# Reading the interface between a minibinder and a tetratricopeptide repeat protein

A tryptophan, with its broad aromatic ring, sits on a helix in the binding site of this tetratricopeptide repeat protein from Enterobacteriaceae. Its partner here is an 87-residue minibinder. All structures and binding effects described are computed, not measured.

Target sequence: MESFSVEHWLPQATAGDSQARFYLGKIFSCGLGVHQDYKLAIYWFQLAAEQGHDDAQFNLGWVYHLGLGGYKHVQKASEWYQKAALQGHAEAQFHLGRLYAFSDLRNDGLAVEWFLCAAKQGYSSAQFKLGWMYHLGMCVEQSDRQAFHWFIRA

Starting binder: SKKEELFEFLDKAREIFHEFVDDSDDNVLIFVKVVHDFVQELNEKGIERPSKKLKYKLFDNVIDALKKKGVDTKGLEKKRDEFVESQ

Computed backbone of the complex, before any changes:
């Protein structure tokens, strides 16, 4: 149970260790050895995210994006995803692209740009998404050549 | 470390899910619930590092739930086999 223990990580997290804070966020978001608690997960993720921890920034965006625990907030999701995405976090780049393509924050140009960033890093979900976007002409001018290019890379 | 391995496994499972499954709220909530149940099994059994059998069970439960909704899961099934065998 040591890897799932709040007691194991809490001293380092209290002392300001961003990795320990990230792990506490994961523990409470998944309910690892404790009752699942998205309020506590957000608390610990936010402390780590404010210190620049990119996985914490991504996970905090994820919680707000999906409304896990009832905390849906698309604008906060985009802000946290953007911070992780600017650090090169490929999954955050992919989900930020999804926000710009399919949410109230719709912006086709930004959607394509962020999907491209993730796809160029080899993030297969972004490569697959670009393939479909070009195949169907979603957010971009339709192109079978570009669709094939991205599908074969995915 | 071994502590990071579980989190990395769960994070990669989420990535694989998004690659092959439409991100509708219902589908994402299925994944989240199955992960929660998987973690509860780890808690109940005192398992620190899940076996390949348990890792397959995570994916099988996601796949079964998606199949009940009529979602095509063949890509996810193939990627499950590739990923879990690499563990």
């Amino acid at each position: 149970m040591e890897s799932f223990s709040v007691e194991h990580w809490l001293p380092q997290a209290t002392a300001g260790d961003s990795q320990a804070r990230f792990y506490l966020g994961k523990i409470f978001s998944c309910g690892l050895g404790v009752h699942q608690d998205y309020k506590l997960a957000i608390y610990w993720f936010q402390l780590a995210a404010e210190q620049g921890h990119d996985d914490a920034q991504f996970n905090l965006g994820w919680v707000y994006h999906l409304g896990l625990g009832g905390y849906k907030h698309v604008q906060k999701a985009s802000e946290w995803y953007q911070k992780a995405a600017l650090q090169g976090h490929a999954e955050a780049q992919f989900h930020l692209g999804r926000l710009y393509a399919f949410s109230d924050l719709r912006n086709d140009g930004l959607a394509v740009e962020w999907f491209l960033c993730a796809a160029k890093q080899g993030y297969s979900s972004a490569q697959f998404k670009l393939g479909w976007m070009y195949h169907l002409g979603m957010c971009v001018e339709q192109s079978d050549r570009q669709a094939f290019h991205w599908f074969i890379r995915a | 470390s071994k502590k990071e391995e579980l989190f990395e496994f769960l994070d990669k499972a989420r990535e694989i899910f998004h690659e092959f499954v439409d991100d509708s709220d219902d589908n994402v909530l299925i994944f989240v619930k199955v992960v929660h149940d998987f973690v509860q099994e780890l808690n109940e059994k005192g398992i620190e590092r899940p076996s390949k059998k348990l890792k397959y069970k995570l994916f099988d439960n996601v796949i079964d739930a998606l199949k009940k909704k009529g979602v095509d899961t063949k890509g996810l099934e193939k990627k499950r086999d590739e990923f879990v065998e690499s563990q």

Substitutions are always in the binder, and each design is built from the best design so far.

## 1. V28D

Problem: Val28, on binder helix 2, rests against target Leu66. Imagine a design differing only by V28D. How would its affinity compare?

Solution: Predicted affinity is far higher, and V28D is kept. Asp28 still touches Leu66, reaches target Trp62 and forms a salt bridge with target Arg98. A carboxylate probably suits this positively charged neighborhood better than valine does.

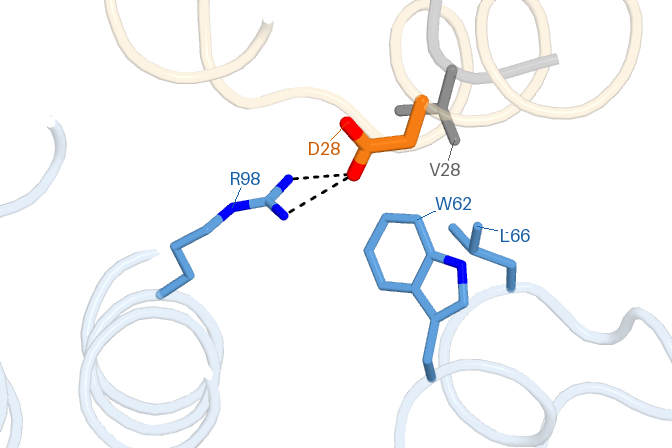
V28D with target Trp62, Leu66 and Arg98, showing the old side chain in gray, the new in orange and the target's residues in blue. Each close-up shows one of several predicted models, with close polar atoms joined by dashes; the text follows the consensus of the predictions, so the two can differ.

## 2. D25K

Problem: Asp25, on helix 2, hydrogen-bonds to target His65, touches Leu66 and pairs with Lys72. Is D25K good or bad for binding?

Solution: Very bad, the prediction says, so Asp25 stays. The variant cannot be placed reliably on the target. Turning attraction to Lys72 into repulsion is a likely cause.

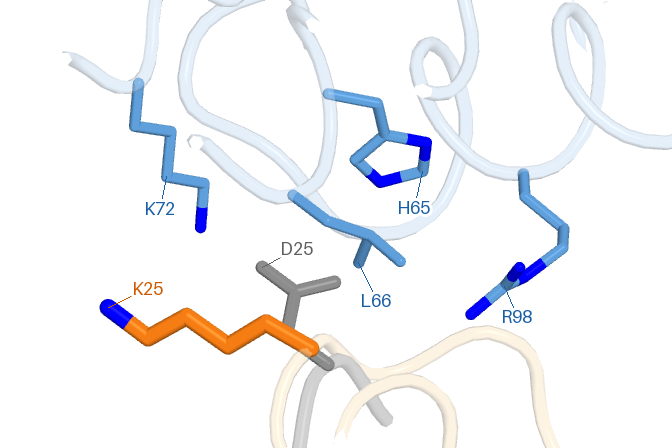
D25K laid onto the earlier design's pose, with target His65, Leu66, Lys72 and Arg98.

## 3. E19M

Problem: Glu19, on helix 1, hydrogen-bonds with target Ser124 and Ser125. Is the E19M design a poorer binder than the best design so far?

Solution: No, it is predicted to bind better, and E19M is carried forward. Met19 lies against both serines and target Phe128, which binder Phe20 now touches too. A flexible, nonpolar chain seems to suit this aromatic surface.

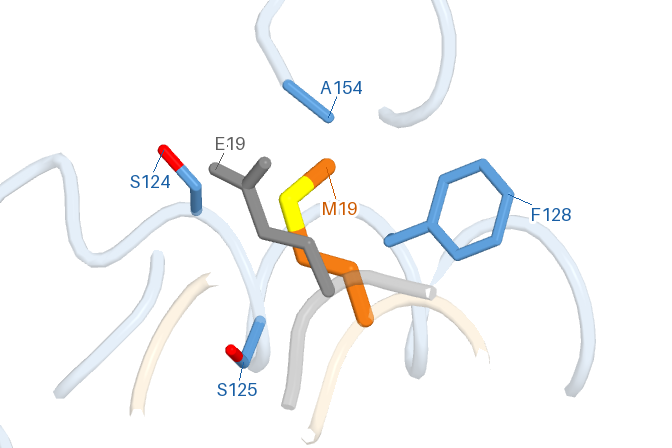
E19M with target Ser124, Ser125, Phe128 and Ala154.

## 4. M19W

Problem: Met19 covers target Ser124, Ser125 and Phe128. Is M19W likely to strengthen binding?

Solution: No, it is expected to weaken it, and Met19 remains. Trp19 hydrogen-bonds to Ser124 and touches Phe128 and target Ala154, but leaves Ser125. The rigid ring may fit less comfortably than methionine.

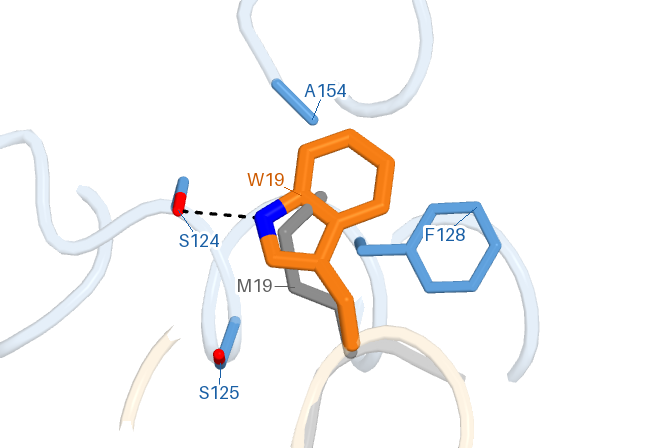
M19W with target Ser124, Ser125, Phe128 and Ala154.

## 5. R14E+E15L

Problem: On helix 1, Arg14 touches target Trp62 and pairs with Glu91, while Glu15 touches target Tyr123 and hydrogen-bonds with Ser124 and Ser125. How would affinity compare after R14E+E15L?

Solution: Computed affinity is far lower, with no dependable bound structure, and the pair is dropped. Glu14 may repel Glu91, and leucine cannot make side-chain hydrogen bonds. Either or both could be responsible.

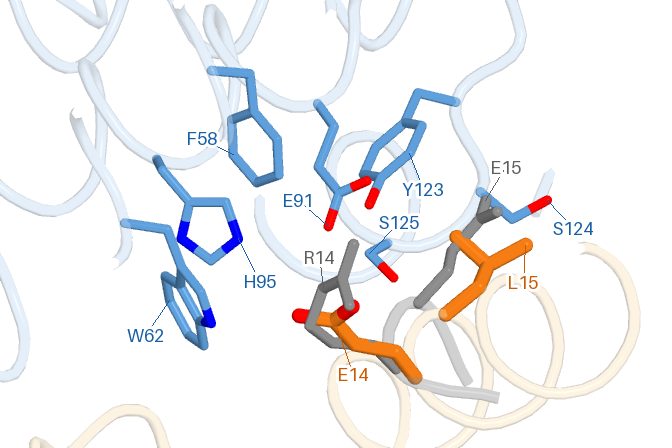
R14E+E15L with target residues including Trp62, Glu91, Tyr123 and Ser124.

## 6. S1M+V39I

Problem: Ser1, at the binder's tip, grazes target Glu2, and Val39, on helix 2, meets target Cys30 and Leu32. Is S1M+V39I good or bad for binding?

Solution: Neither, by prediction, and the pair is not kept. Both new residues repeat the old contacts, which may explain the indifference, although binder Asp11 loses its salt bridge to target Lys26.

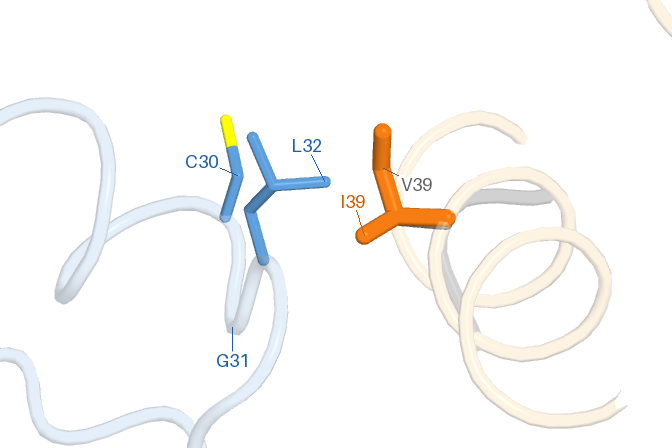
V39I with target Cys30, Gly31 and Leu32.

## 7. E15K

Problem: Glu15 lies against target Tyr123 and hydrogen-bonds with Ser124 and Ser125. Does E15K make a poorer binder?

Solution: Yes, it is modelled as poorer, so Glu15 stays. Lys15 holds on to Tyr123 and the backbone bond with Ser125, but the Ser124 bonds vanish, and binder Met19 leaves target Phe128. The position probably needs a hydrogen-bond acceptor, which lysine's side chain lacks.

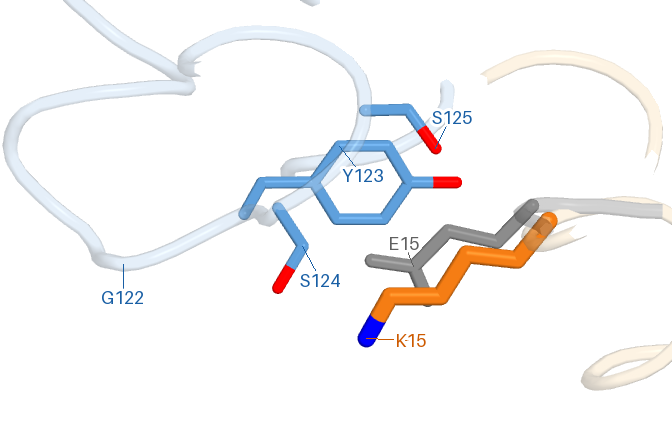
E15K with target Gly122, Tyr123, Ser124 and Ser125.

## 8. K3L+E8K

Problem: On helix 1, Lys3 touches target Phe4 and Leu32 and hydrogen-bonds to Phe4's backbone. Binder Glu8 has no lasting target contact. Is K3L+E8K likely to strengthen binding?

Solution: Yes, predicted binding improves, and both substitutions are kept. Leu3 settles among target Phe4, Trp9 and Tyr23, while Lys8 finds no steady partner. Nonpolar packing is a plausible reason, though the two effects are not separated.

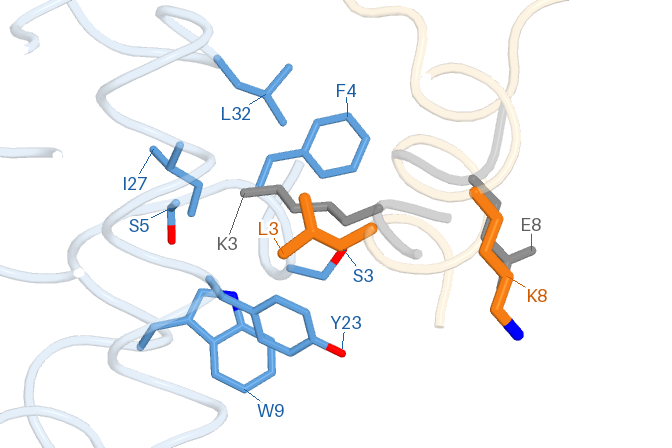
K3L+E8K with target residues including Phe4, Trp9, Tyr23 and Leu32.

## 9. D23L

Problem: Asp23, in a binder loop, forms salt bridges with target Arg98 and Lys129 and touches Phe102. Imagine D23L as the only difference. How would affinity compare?

Solution: Predicted affinity is roughly unchanged, and Asp23 is retained. Leu23 lies against target Phe94, Arg98, Phe102 and Lys129, so added packing may offset the lost salt bridges.

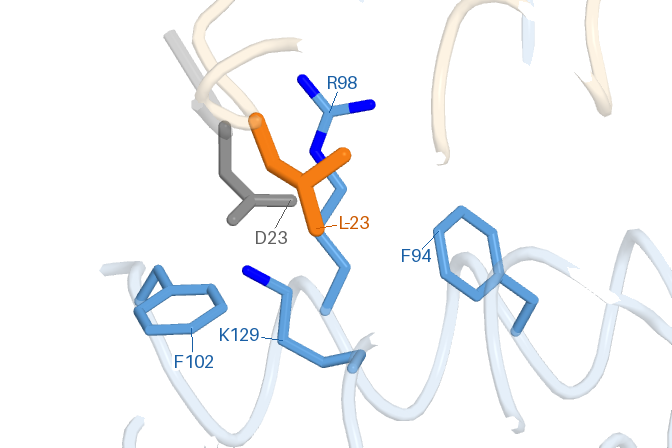
D23L with target Phe94, Arg98, Phe102 and Lys129.

## 10. H18F+D28A

Problem: His18, on helix 1, touches target Trp62 and Phe94. Asp28 touches target Trp62 and Leu66 and pairs with Arg98. Is H18F+D28A good or bad for binding?

Solution: Neither, as computed, and the pair is set aside. Phe18 adds contacts with target His95 and Arg98, while Ala28 keeps only Leu66. A gain may cancel a loss, or both substitutions may matter little.

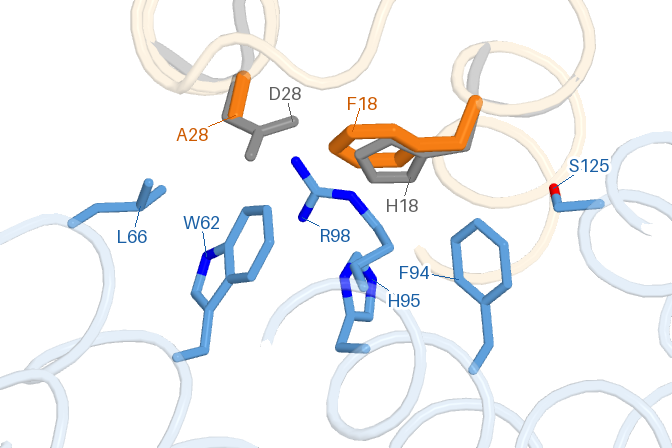
H18F+D28A with target residues including Trp62, Leu66, Phe94, His95 and Arg98.

## 11. M19Q+D28A

Problem: Met19 rests on target Ser124, Ser125 and Phe128, and Asp28 meets target Trp62, Leu66 and Arg98. Is M19Q+D28A a poorer binder than the best design so far?

Solution: Yes, it is predicted to be poorer and is discarded. Gln19 hydrogen-bonds with the serines and still touches Phe128, but binder Phe20 loses that ring, and Ala28 retains only Leu66. Weaker nonpolar packing, the missing salt bridge or both could account for it.

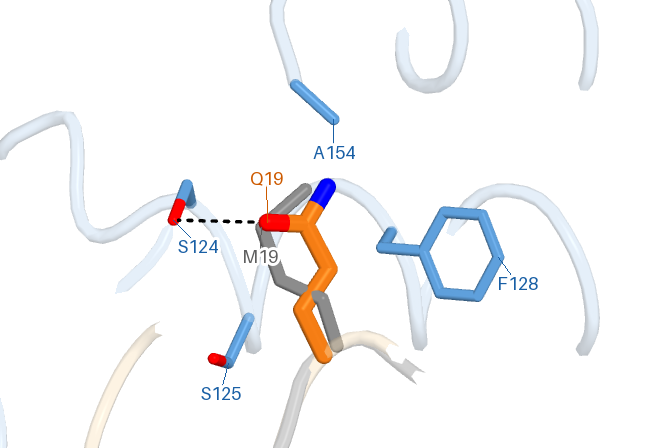
M19Q with target Ser124, Ser125, Phe128 and Ala154.

## 12. H18F

Problem: His18 sits against target Trp62 and Phe94. Is H18F alone likely to strengthen binding?

Solution: No, the expected effect is neutral, and His18 stays. Phe18 again adds target His95 and Arg98, without evident benefit. Since design 10 fares similarly, Asp28's salt bridge appears dispensable, at least alongside Phe18. The contacts therefore do not fully explain the large gain from V28D.

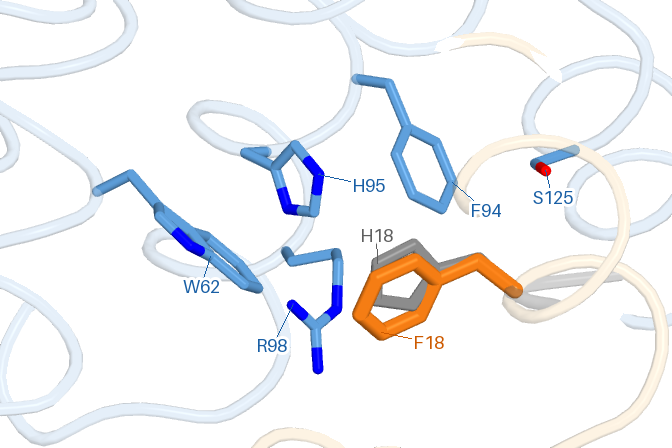
H18F with target Trp62, Phe94, His95, Arg98 and Ser125.

## 13. D23E

Problem: Asp23 pairs with target Arg98 and Lys129 beside Phe102. How would affinity compare with the longer acid of D23E?

Solution: Modelled affinity is comparable, so Asp23 remains. Glu23 preserves both salt bridges and the Phe102 contact, suggesting that the loop accommodates the extra length.

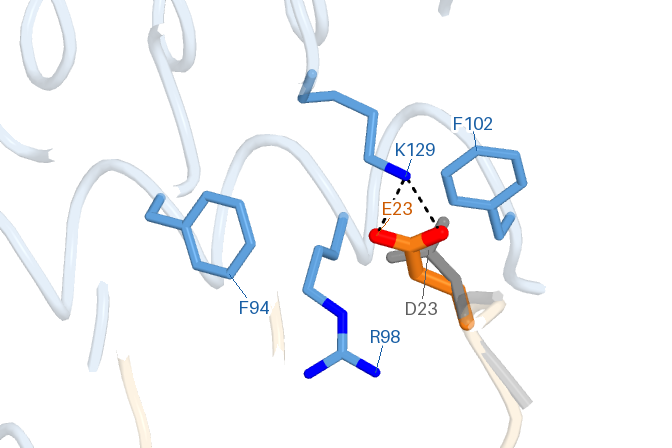
D23E with target Phe94, Arg98, Phe102 and Lys129.

## 14. L3V+L6E

Problem: Leu3 contacts target Phe4, Trp9 and Tyr23, and its helix neighbor Leu6 contacts target Phe4 and Leu32. Is L3V+L6E good or bad for binding?

Solution: Bad, by prediction, and both leucines stay. Val3 gains target Ser3 but loses Trp9, and Glu6 loses Leu32. Shorter reach and a charge on a nonpolar patch may each contribute.

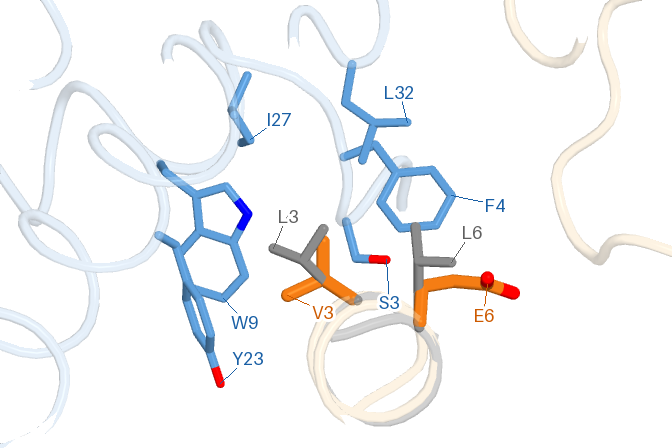
L3V+L6E with target residues including Phe4, Trp9, Tyr23 and Leu32.

## 15. E48L

Problem: Glu48, in a binder loop, touches target Met1 and Phe4 and hydrogen-bonds to Met1's backbone. Does E48L make a poorer binder?

Solution: No, it is computed to be equivalent, and it is not adopted. Leu48 leans on target Phe4 and Leu32, apparently an even trade for the hydrogen bond.

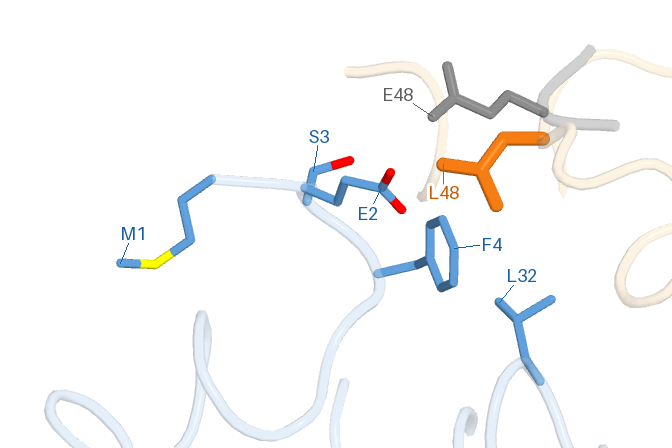
E48L with target residues including Met1, Phe4 and Leu32.

## 16. L3R

Problem: Leu3 nestles among target Phe4, Trp9 and Tyr23. Is L3R likely to strengthen binding?

Solution: No, predicted binding weakens, and Leu3 is retained. Arg3 reaches Phe4 and Trp9 but loses Tyr23. Together with design 8, this suggests that the aromatic cluster prefers a nonpolar side chain to a positive one.

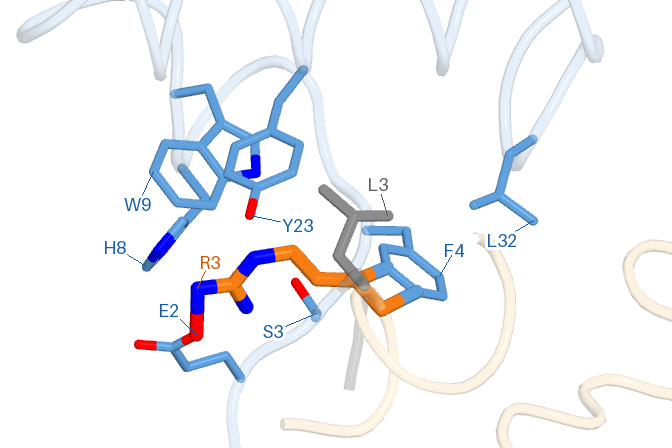
L3R with target residues including Phe4, Trp9 and Tyr23.

## The best design and what the target wants

Design 8 is the best overall. It carries K3L+E8K+E19M+V28D and is predicted to bind far better than the start, with a confidently modelled interface.

Final sequence: SKLEELFKFLDKAREIFHMFVDDSDDNDLIFVKVVHDFVQELNEKGIERPSKKLKYKLFDNVIDALKKKGVDTKGLEKKRDEFVESQ

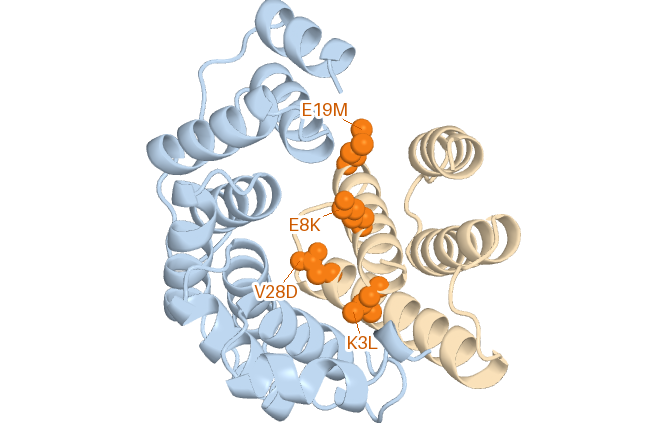
The final complex, with the target in pale blue, the binder in pale orange and the side chains that differ from the start as orange spheres.

The predictions favor nonpolar side chains at both ends of binder helix 1. Leucine suits position 3, against target Phe4, Trp9 and Tyr23, and probably position 6. Methionine suits position 19, against target Phe128, better than glutamate or bulky tryptophan.

They also favor specific polar partners: Glu15 for target Ser124, Asp25 for target Lys72, and possibly Arg14 for target Glu91, though Arg14 is never changed alone. At position 28, near target Arg98, aspartate is much preferred to valine, while alanine is tolerated alongside Phe18.

Binder positions 1, 18, 23, 39 and 48 accept the alternatives tried without predicted gain. The clearest thing to avoid is a positive charge at position 3, 15 or, above all, 25.